The target is thermonuclease from Pseudomonadota.

Target sequence: MGYAGKVSHVSDGDTLWVAPDAGGPARKLRLDGIDAPEICQPHGEASRQALARLALNRRVEVRVRRQDDYGRELAHVKVDRQDLGALMVREGQAWSYRWRNHPGPYAAEEAAARQAHRGLFAAGRPELPRDFRQRHGPCPAPGR

Starting binder sequence: MTKEERKIQLDLKLDNLKDNLGKYDQPFEDPTEEDLPTPEEYEDEKNLMLNYIKKFLKKLRKEFGNLKKIKDFEEKYEKMIKKKFDKKIKELQ

All structures here are computed, and the effect of each swap is inferred from those predictions rather than measured.

What happens when D25E lengthens an acidic side chain in the binder's first helix?

Result: The swap is predicted to be tolerated. Like aspartate, glutamate lies against target Y70 and hydrogen-bonds to it, though it also brings its negative charge near target D69. The starting sequence remains the reference, meaning the best design so far, on which each new design is built and against which it is judged.

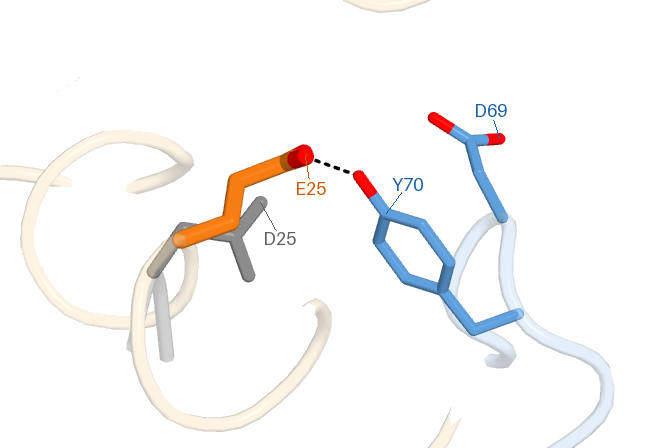
D25E beside target D69 and Y70, with the old side chain in gray, the new one in orange and target residues in blue. Dashes in these pictures mark polar contacts in a single prediction; only those that persist from model to model count as bonds in the text.

How does the binder fare with L21E, which puts a charge in place of a first-helix leucine?

Result: This is predicted to be severely damaging, and the reference keeps its leucine. Binder L21 rests against target Y70, whereas the glutamate design cannot be placed on the target with confidence. A plausible reason is that the tyrosine ring suits a nonpolar neighbor, and a carboxylate is costly to remove from water.

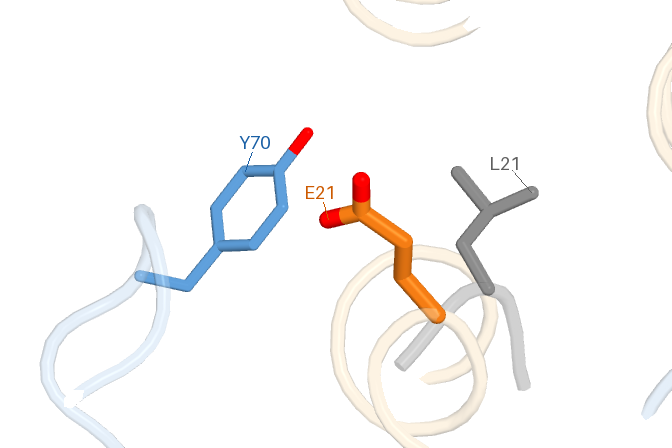
L21E shown with target Y70.

What does D19N do by removing a negative charge from the same helix?

Result: It is expected neither to help nor to hurt, so the reference stands. Binder D19 forms salt bridges with target K28 and R72, while asparagine only grazes those residues and Y70. These charge pairs seem to add little on balance, perhaps because water competes for them.

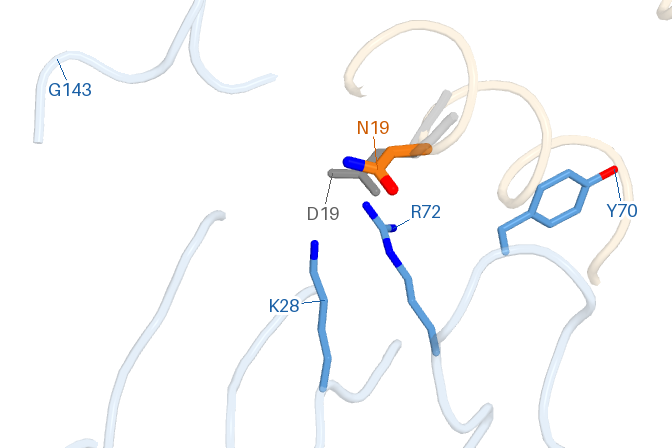
D19N among target K28, Y70, R72 and G143.

What if G22Q gives a side chain to a glycine in the first helix?

Result: The addition is predicted to be tolerated, and it is not carried forward. Glycine scarcely reaches the target, but glutamine hydrogen-bonds to target R30 and D68 and fits against Y70 and R72. Elsewhere, salt bridges from binder E29 to target R66 and from binder D30 to target R65 disappear, so gains and losses may cancel.

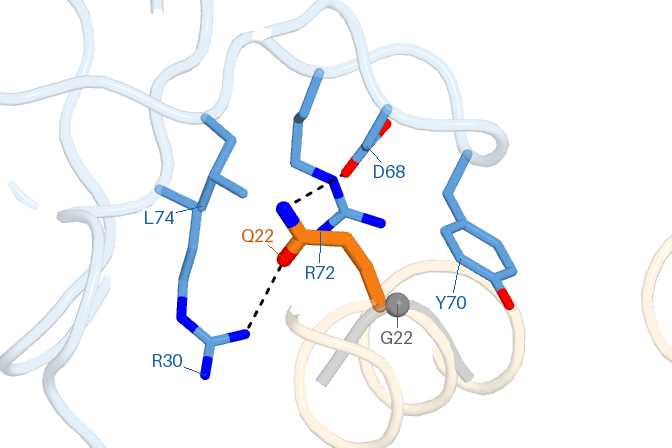
G22Q with target R30, D68, Y70, R72 and L74.

How does K18I, a change from lysine to isoleucine in the first helix, compare with the reference?

Result: The swap is expected to hurt, and lysine stays. Both side chains lie against target Y70, so the contacts do not explain the difference. Lysine's charge, flexibility or greater preference for a helix could be involved.

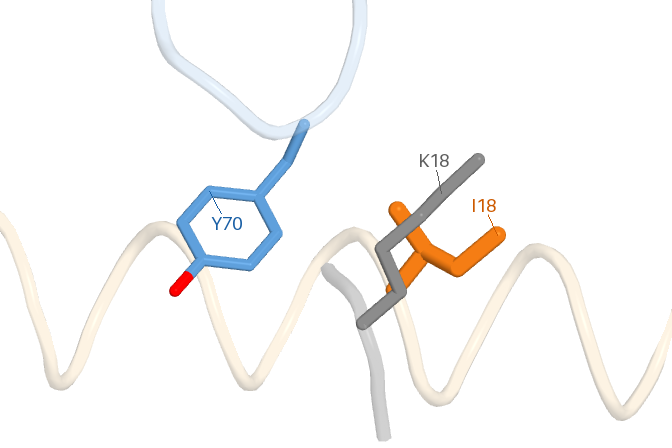
K18I next to target Y70.

What comes of K23R+E29D+F56Y, conservative swaps spread over the first and second helices?

Result: Together they are predicted to be tolerated, leaving the reference as it is. Binder K23 pairs with target D12, D14 and E38; arginine pairs with target D14 and D35 and sits near the positive charges of target R30 and R133. Binder D29 preserves the salt bridge to target R66, while binder Y56 keeps target P138 but loses H136 and G137. Retaining each side chain's general character may be enough here.

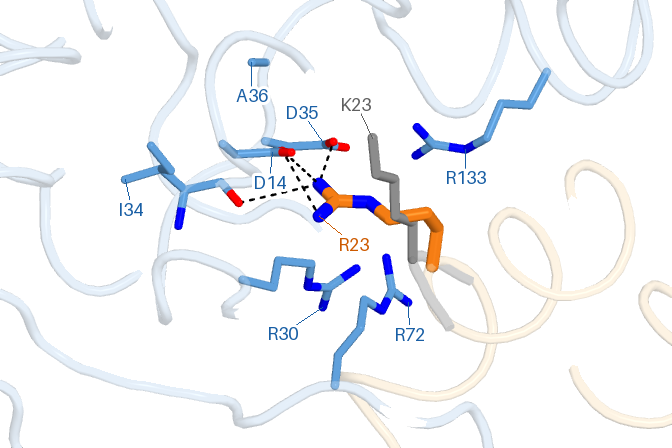
K23R amid target residues including D14, R30, D35, R72 and R133.

What is the effect of E45V, which places a small nonpolar residue in the second helix?

Result: Little change is predicted, and the swap is set aside. Glutamate touches target W99 and forms a salt bridge with target R130, whereas valine has no lasting partner. Binder D35 meanwhile gains contact with target R100. Either that compensates, or the original interactions contribute little.

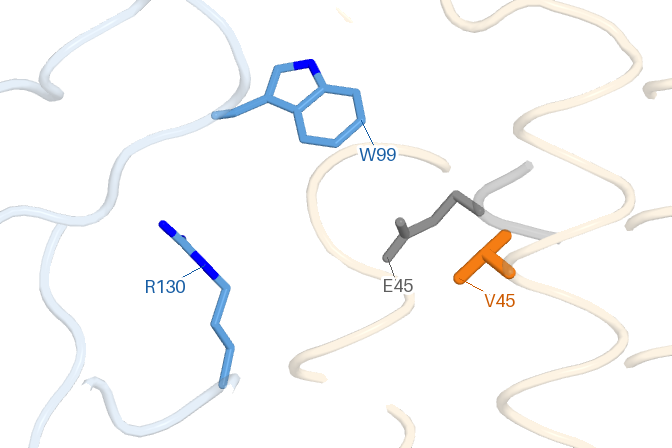
E45V near target W99 and R130.

Returning to the first helix, how does an aromatic ring fare in D19Y?

Result: Tyrosine is predicted to be tolerated, and the reference is unchanged. The salt bridges to target K28 and R72 give way to packing against Y70 and R72, with a hydrogen bond from the binder's backbone to R72. Taken with D19N, this suggests that position 19 does not require an acid.

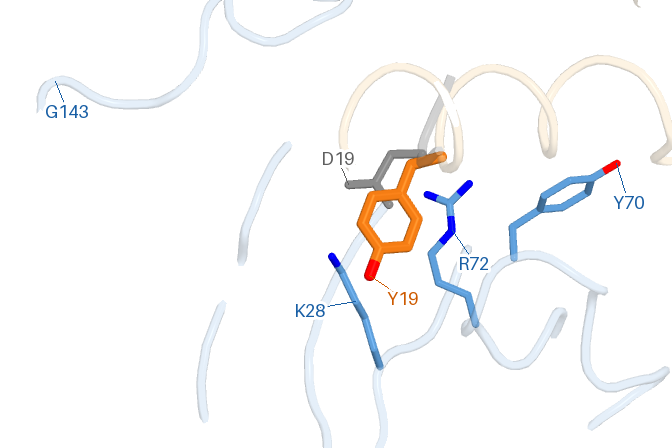
D19Y with target K28, Y70, R72 and G143.

What happens when Y24Q trades a first-helix ring for a flexible amide?

Result: The swap is predicted to be advantageous, and this design becomes the reference. Tyrosine simply leans on target R130. Glutamine keeps that contact, hydrogen-bonds to R130 through its own backbone, and adds hydrogen bonds to target R133 and Q134. An amide can both donate and accept such bonds, which probably suits this polar target helix well enough to outweigh a lost hydrogen bond from the backbone of binder K23 to target Y97.

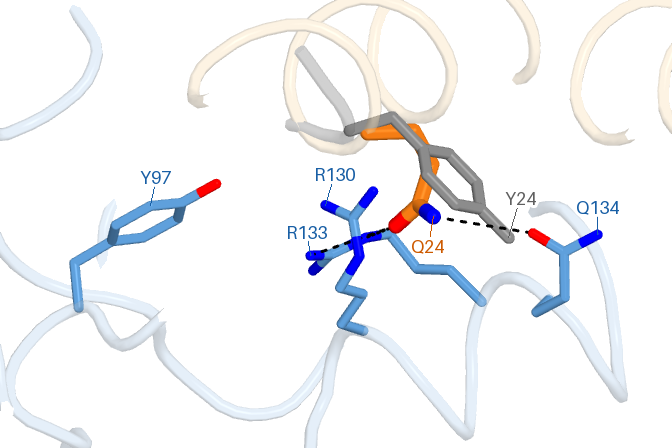
Y24Q alongside target Y97, R130, R133 and Q134.

How does the binder respond to Q26I+E29V+F56W, which adds nonpolar surface to the first helix and a larger ring to the second?

Result: The combination is expected to make little difference and is not kept. Binder position 26 exchanges a hydrogen bond to target R30 for contact with target W99. Valine at 29 gives up the salt bridge to target R66 and only brushes R65. Tryptophan at 56 spreads beyond target P138 onto R135, H136 and G137. The broader packing may offset the lost polar interactions, but the individual effects cannot be separated.

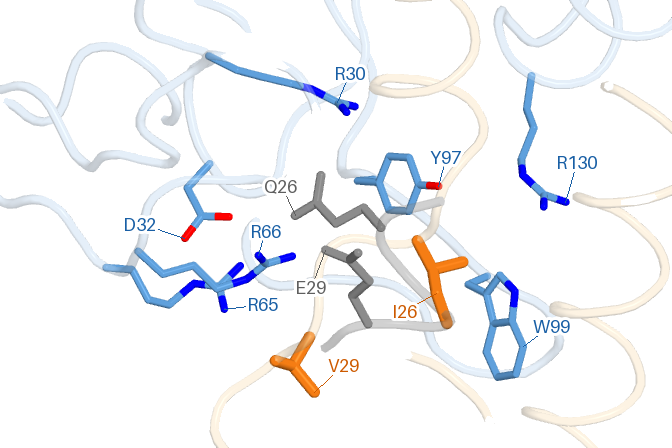
Q26I+E29V with target residues including R30, R65, R66, Y97 and W99.

What does D25H do by replacing a first-helix acid with histidine?

Result: It is predicted to be tolerated, with the reference retaining aspartate. Histidine loses the hydrogen bond and packing with target Y70 and makes only glancing contact with target Y97, W99 and R130. It also removes a negative charge near target D69, and the backbone at binder K23 and Q24 gains hydrogen bonds to the target. These changes may roughly balance.

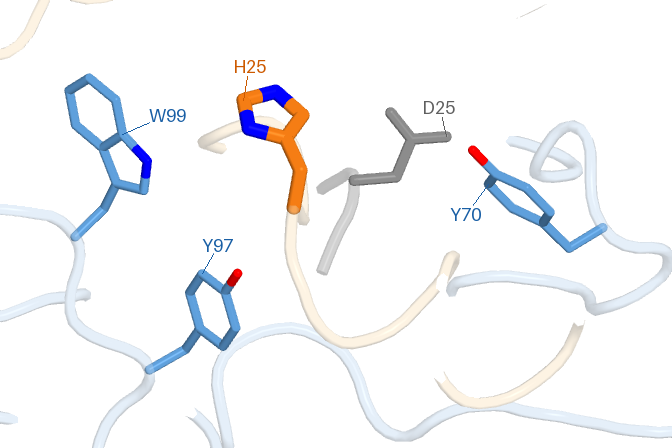
D25H shown with target Y70, Y97 and W99.

What follows from D19W+K23W+P37L, with tryptophans in the first helix and a leucine in the loop after it?

Result: This design is expected to hurt greatly and is dropped. The new side chains all find target surface to lie against, but binder position 19 loses its salt bridges to target K28 and R72, and position 23 loses those to target D12, D14 and E38. The binder shifts, and its N16 no longer hydrogen-bonds to the backbone of target C139.

Since position 19 accepts other uncharged residues, replacing the lysine that faces an acidic cluster is a reasonable suspect. That remains an inference, as the bulk of binder W19 or the loss of the loop proline could also matter.

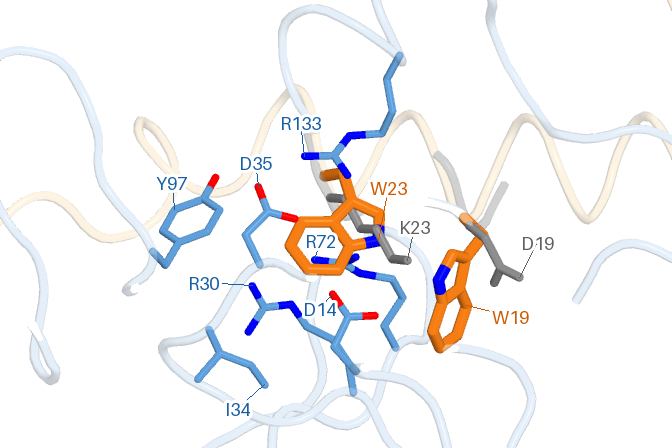
D19W+K23W among target residues including D14, R30, D35, R72, Y97 and R133.

How does Y52H, a change to a smaller ring in the second helix, affect the design?

Result: Histidine is expected to help, and it joins Y24Q in the reference. It keeps tyrosine's contacts with target G137 and P138 and also reaches target Q134, which gains a hydrogen bond from binder E45. A compact polar ring may fit better where the target's helix gives way to a loop.

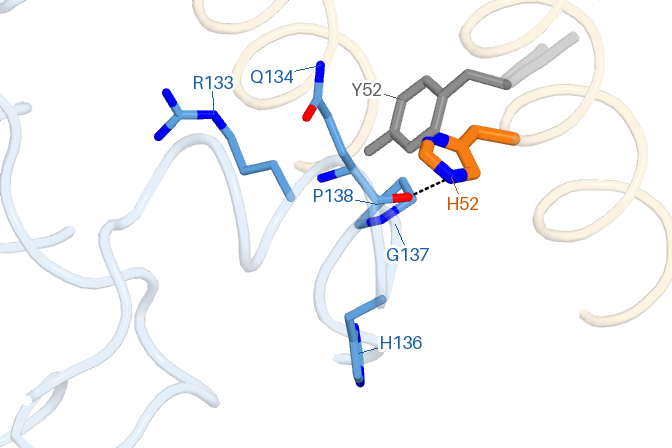
Y52H beside target R133, Q134, H136, G137 and P138.

What if E29Q neutralizes the glutamate at the end of the first helix?

Result: The swap is predicted to be tolerated but does not enter the reference. Glutamate pairs with target R66 while sitting near the like charge of target D69; glutamine makes no persistent contact. Losing an attraction and a repulsion together may even out, consistent with the tolerated designs carrying aspartate or valine here.

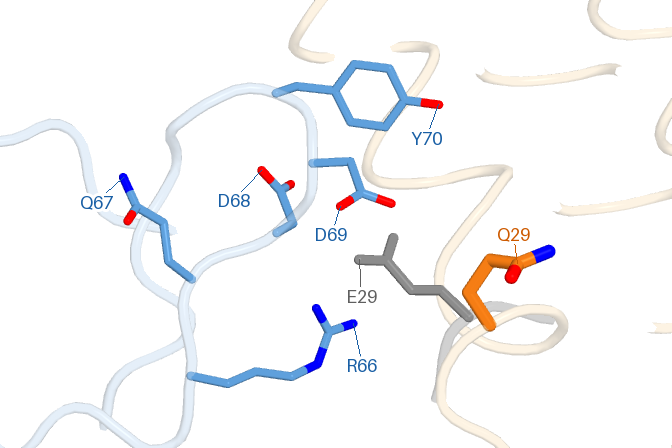
E29Q with the target stretch from R66 to Y70.

What difference does L36Y make in the loop between the binder's first and second helices?

Result: Essentially none is predicted, so leucine stays. Either residue hydrogen-bonds to target R100 through its own backbone. That interaction does not use the side chain, which probably explains why the two are interchangeable.

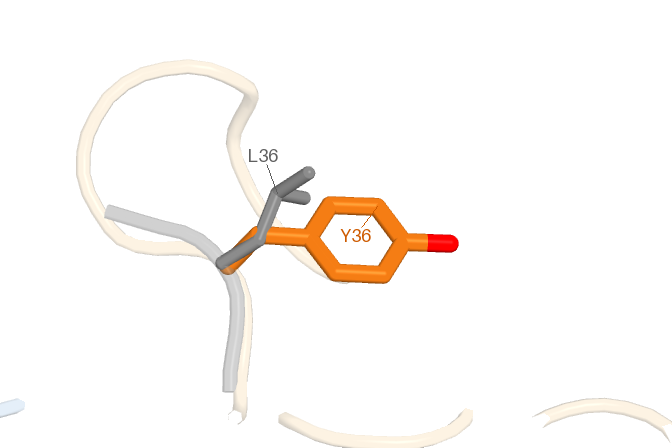
L36Y, with no target residue near enough to be drawn.

How does F56Y fare on its own, adding a hydroxyl to a second-helix ring?

Result: It is predicted to be tolerated, and the reference keeps phenylalanine. Both rings sit against target P138. Tyrosine also reaches target P140, and binder N16 picks up target P142, without an evident benefit. The shared contact between an aromatic ring and P138 may supply most of what this position offers.

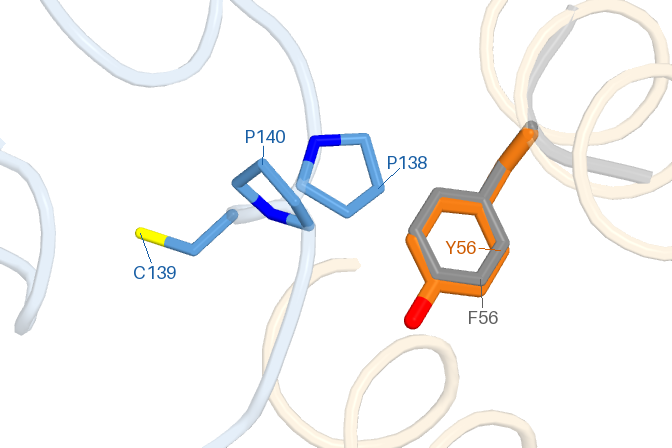
F56Y next to target P138, C139 and P140.

What happens with K13N+N20H+D25H, a set of polar swaps along the first helix?

Result: The combination is predicted to be advantageous and becomes the reference. Binder K13 hydrogen-bonds to the backbone of target P140, whereas the shorter asparagine bonds to the backbone of target A141 and nestles against it. Histidine at 20 extends asparagine's contact with target P138 to R133 and G137. Histidine at 25 now preserves the hydrogen bond and packing with target Y70, without placing a negative charge beside target D69.

Hydrogen bonds from binder Q26 to target R30 and from binder E45 to target Q134 are lost, but a closer fit along the target's proline-rich loop may outweigh them. D25H alone is predicted to be neutral in an earlier reference, where it sits differently, so no single swap can take the credit.

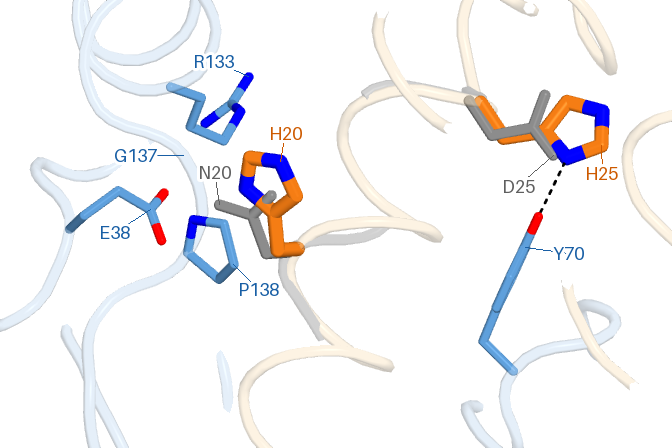
N20H+D25H with target E38, Y70, R133, G137 and P138.

The best design overall carries K13N+N20H+Y24Q+D25H+Y52H, a set predicted to be highly advantageous relative to the start.

Its sequence is: MTKEERKIQLDLNLDNLKDHLGKQHQPFEDPTEEDLPTPEEYEDEKNLMLNHIKKFLKKLRKEFGNLKKIKDFEEKYEKMIKKKFDKKIKELQ

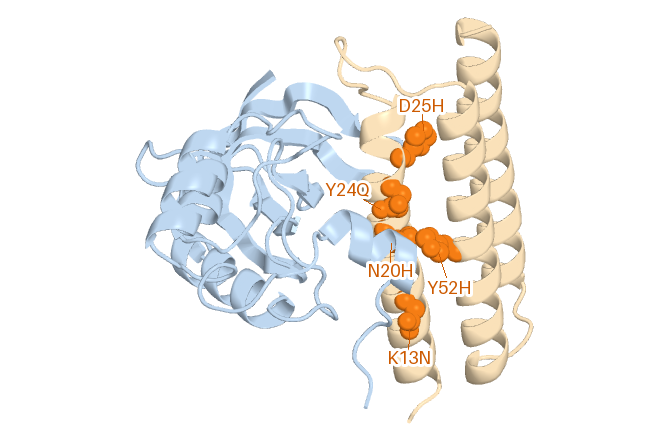
The whole final complex, with the target in pale blue, the binder in pale orange and side chains that differ from the start as orange spheres.

The predictions favor a binder whose first helix carries most of the interface, supported by the second. Against the target stretch from R130 to A141, they prefer polar side chains that can both pack and hydrogen-bond. The clearest cases are glutamine at binder position 24 and histidine at 52, each preferred to tyrosine as a single swap. Asparagine at 13 and histidine at 20 are favored as a group with histidine at 25, which faces target Y70.

They also favor keeping nonpolar binder L21 against target Y70, and lysine over isoleucine at binder position 18. A positive side chain at 23 appears to suit the acidic patch around target D14, and an aromatic ring at 56 covers target P138, with phenylalanine, tyrosine and tryptophan all appearing acceptable. Binder positions 19, 22, 29, 36 and 45 have room for variation, and adding contacts or removing salt bridges there need not change predicted binding. The changes most worth avoiding are an acid at 21 and the bulky combination D19W+K23W+P37L, which gives up charge pairing and moves the modelled binder on its target.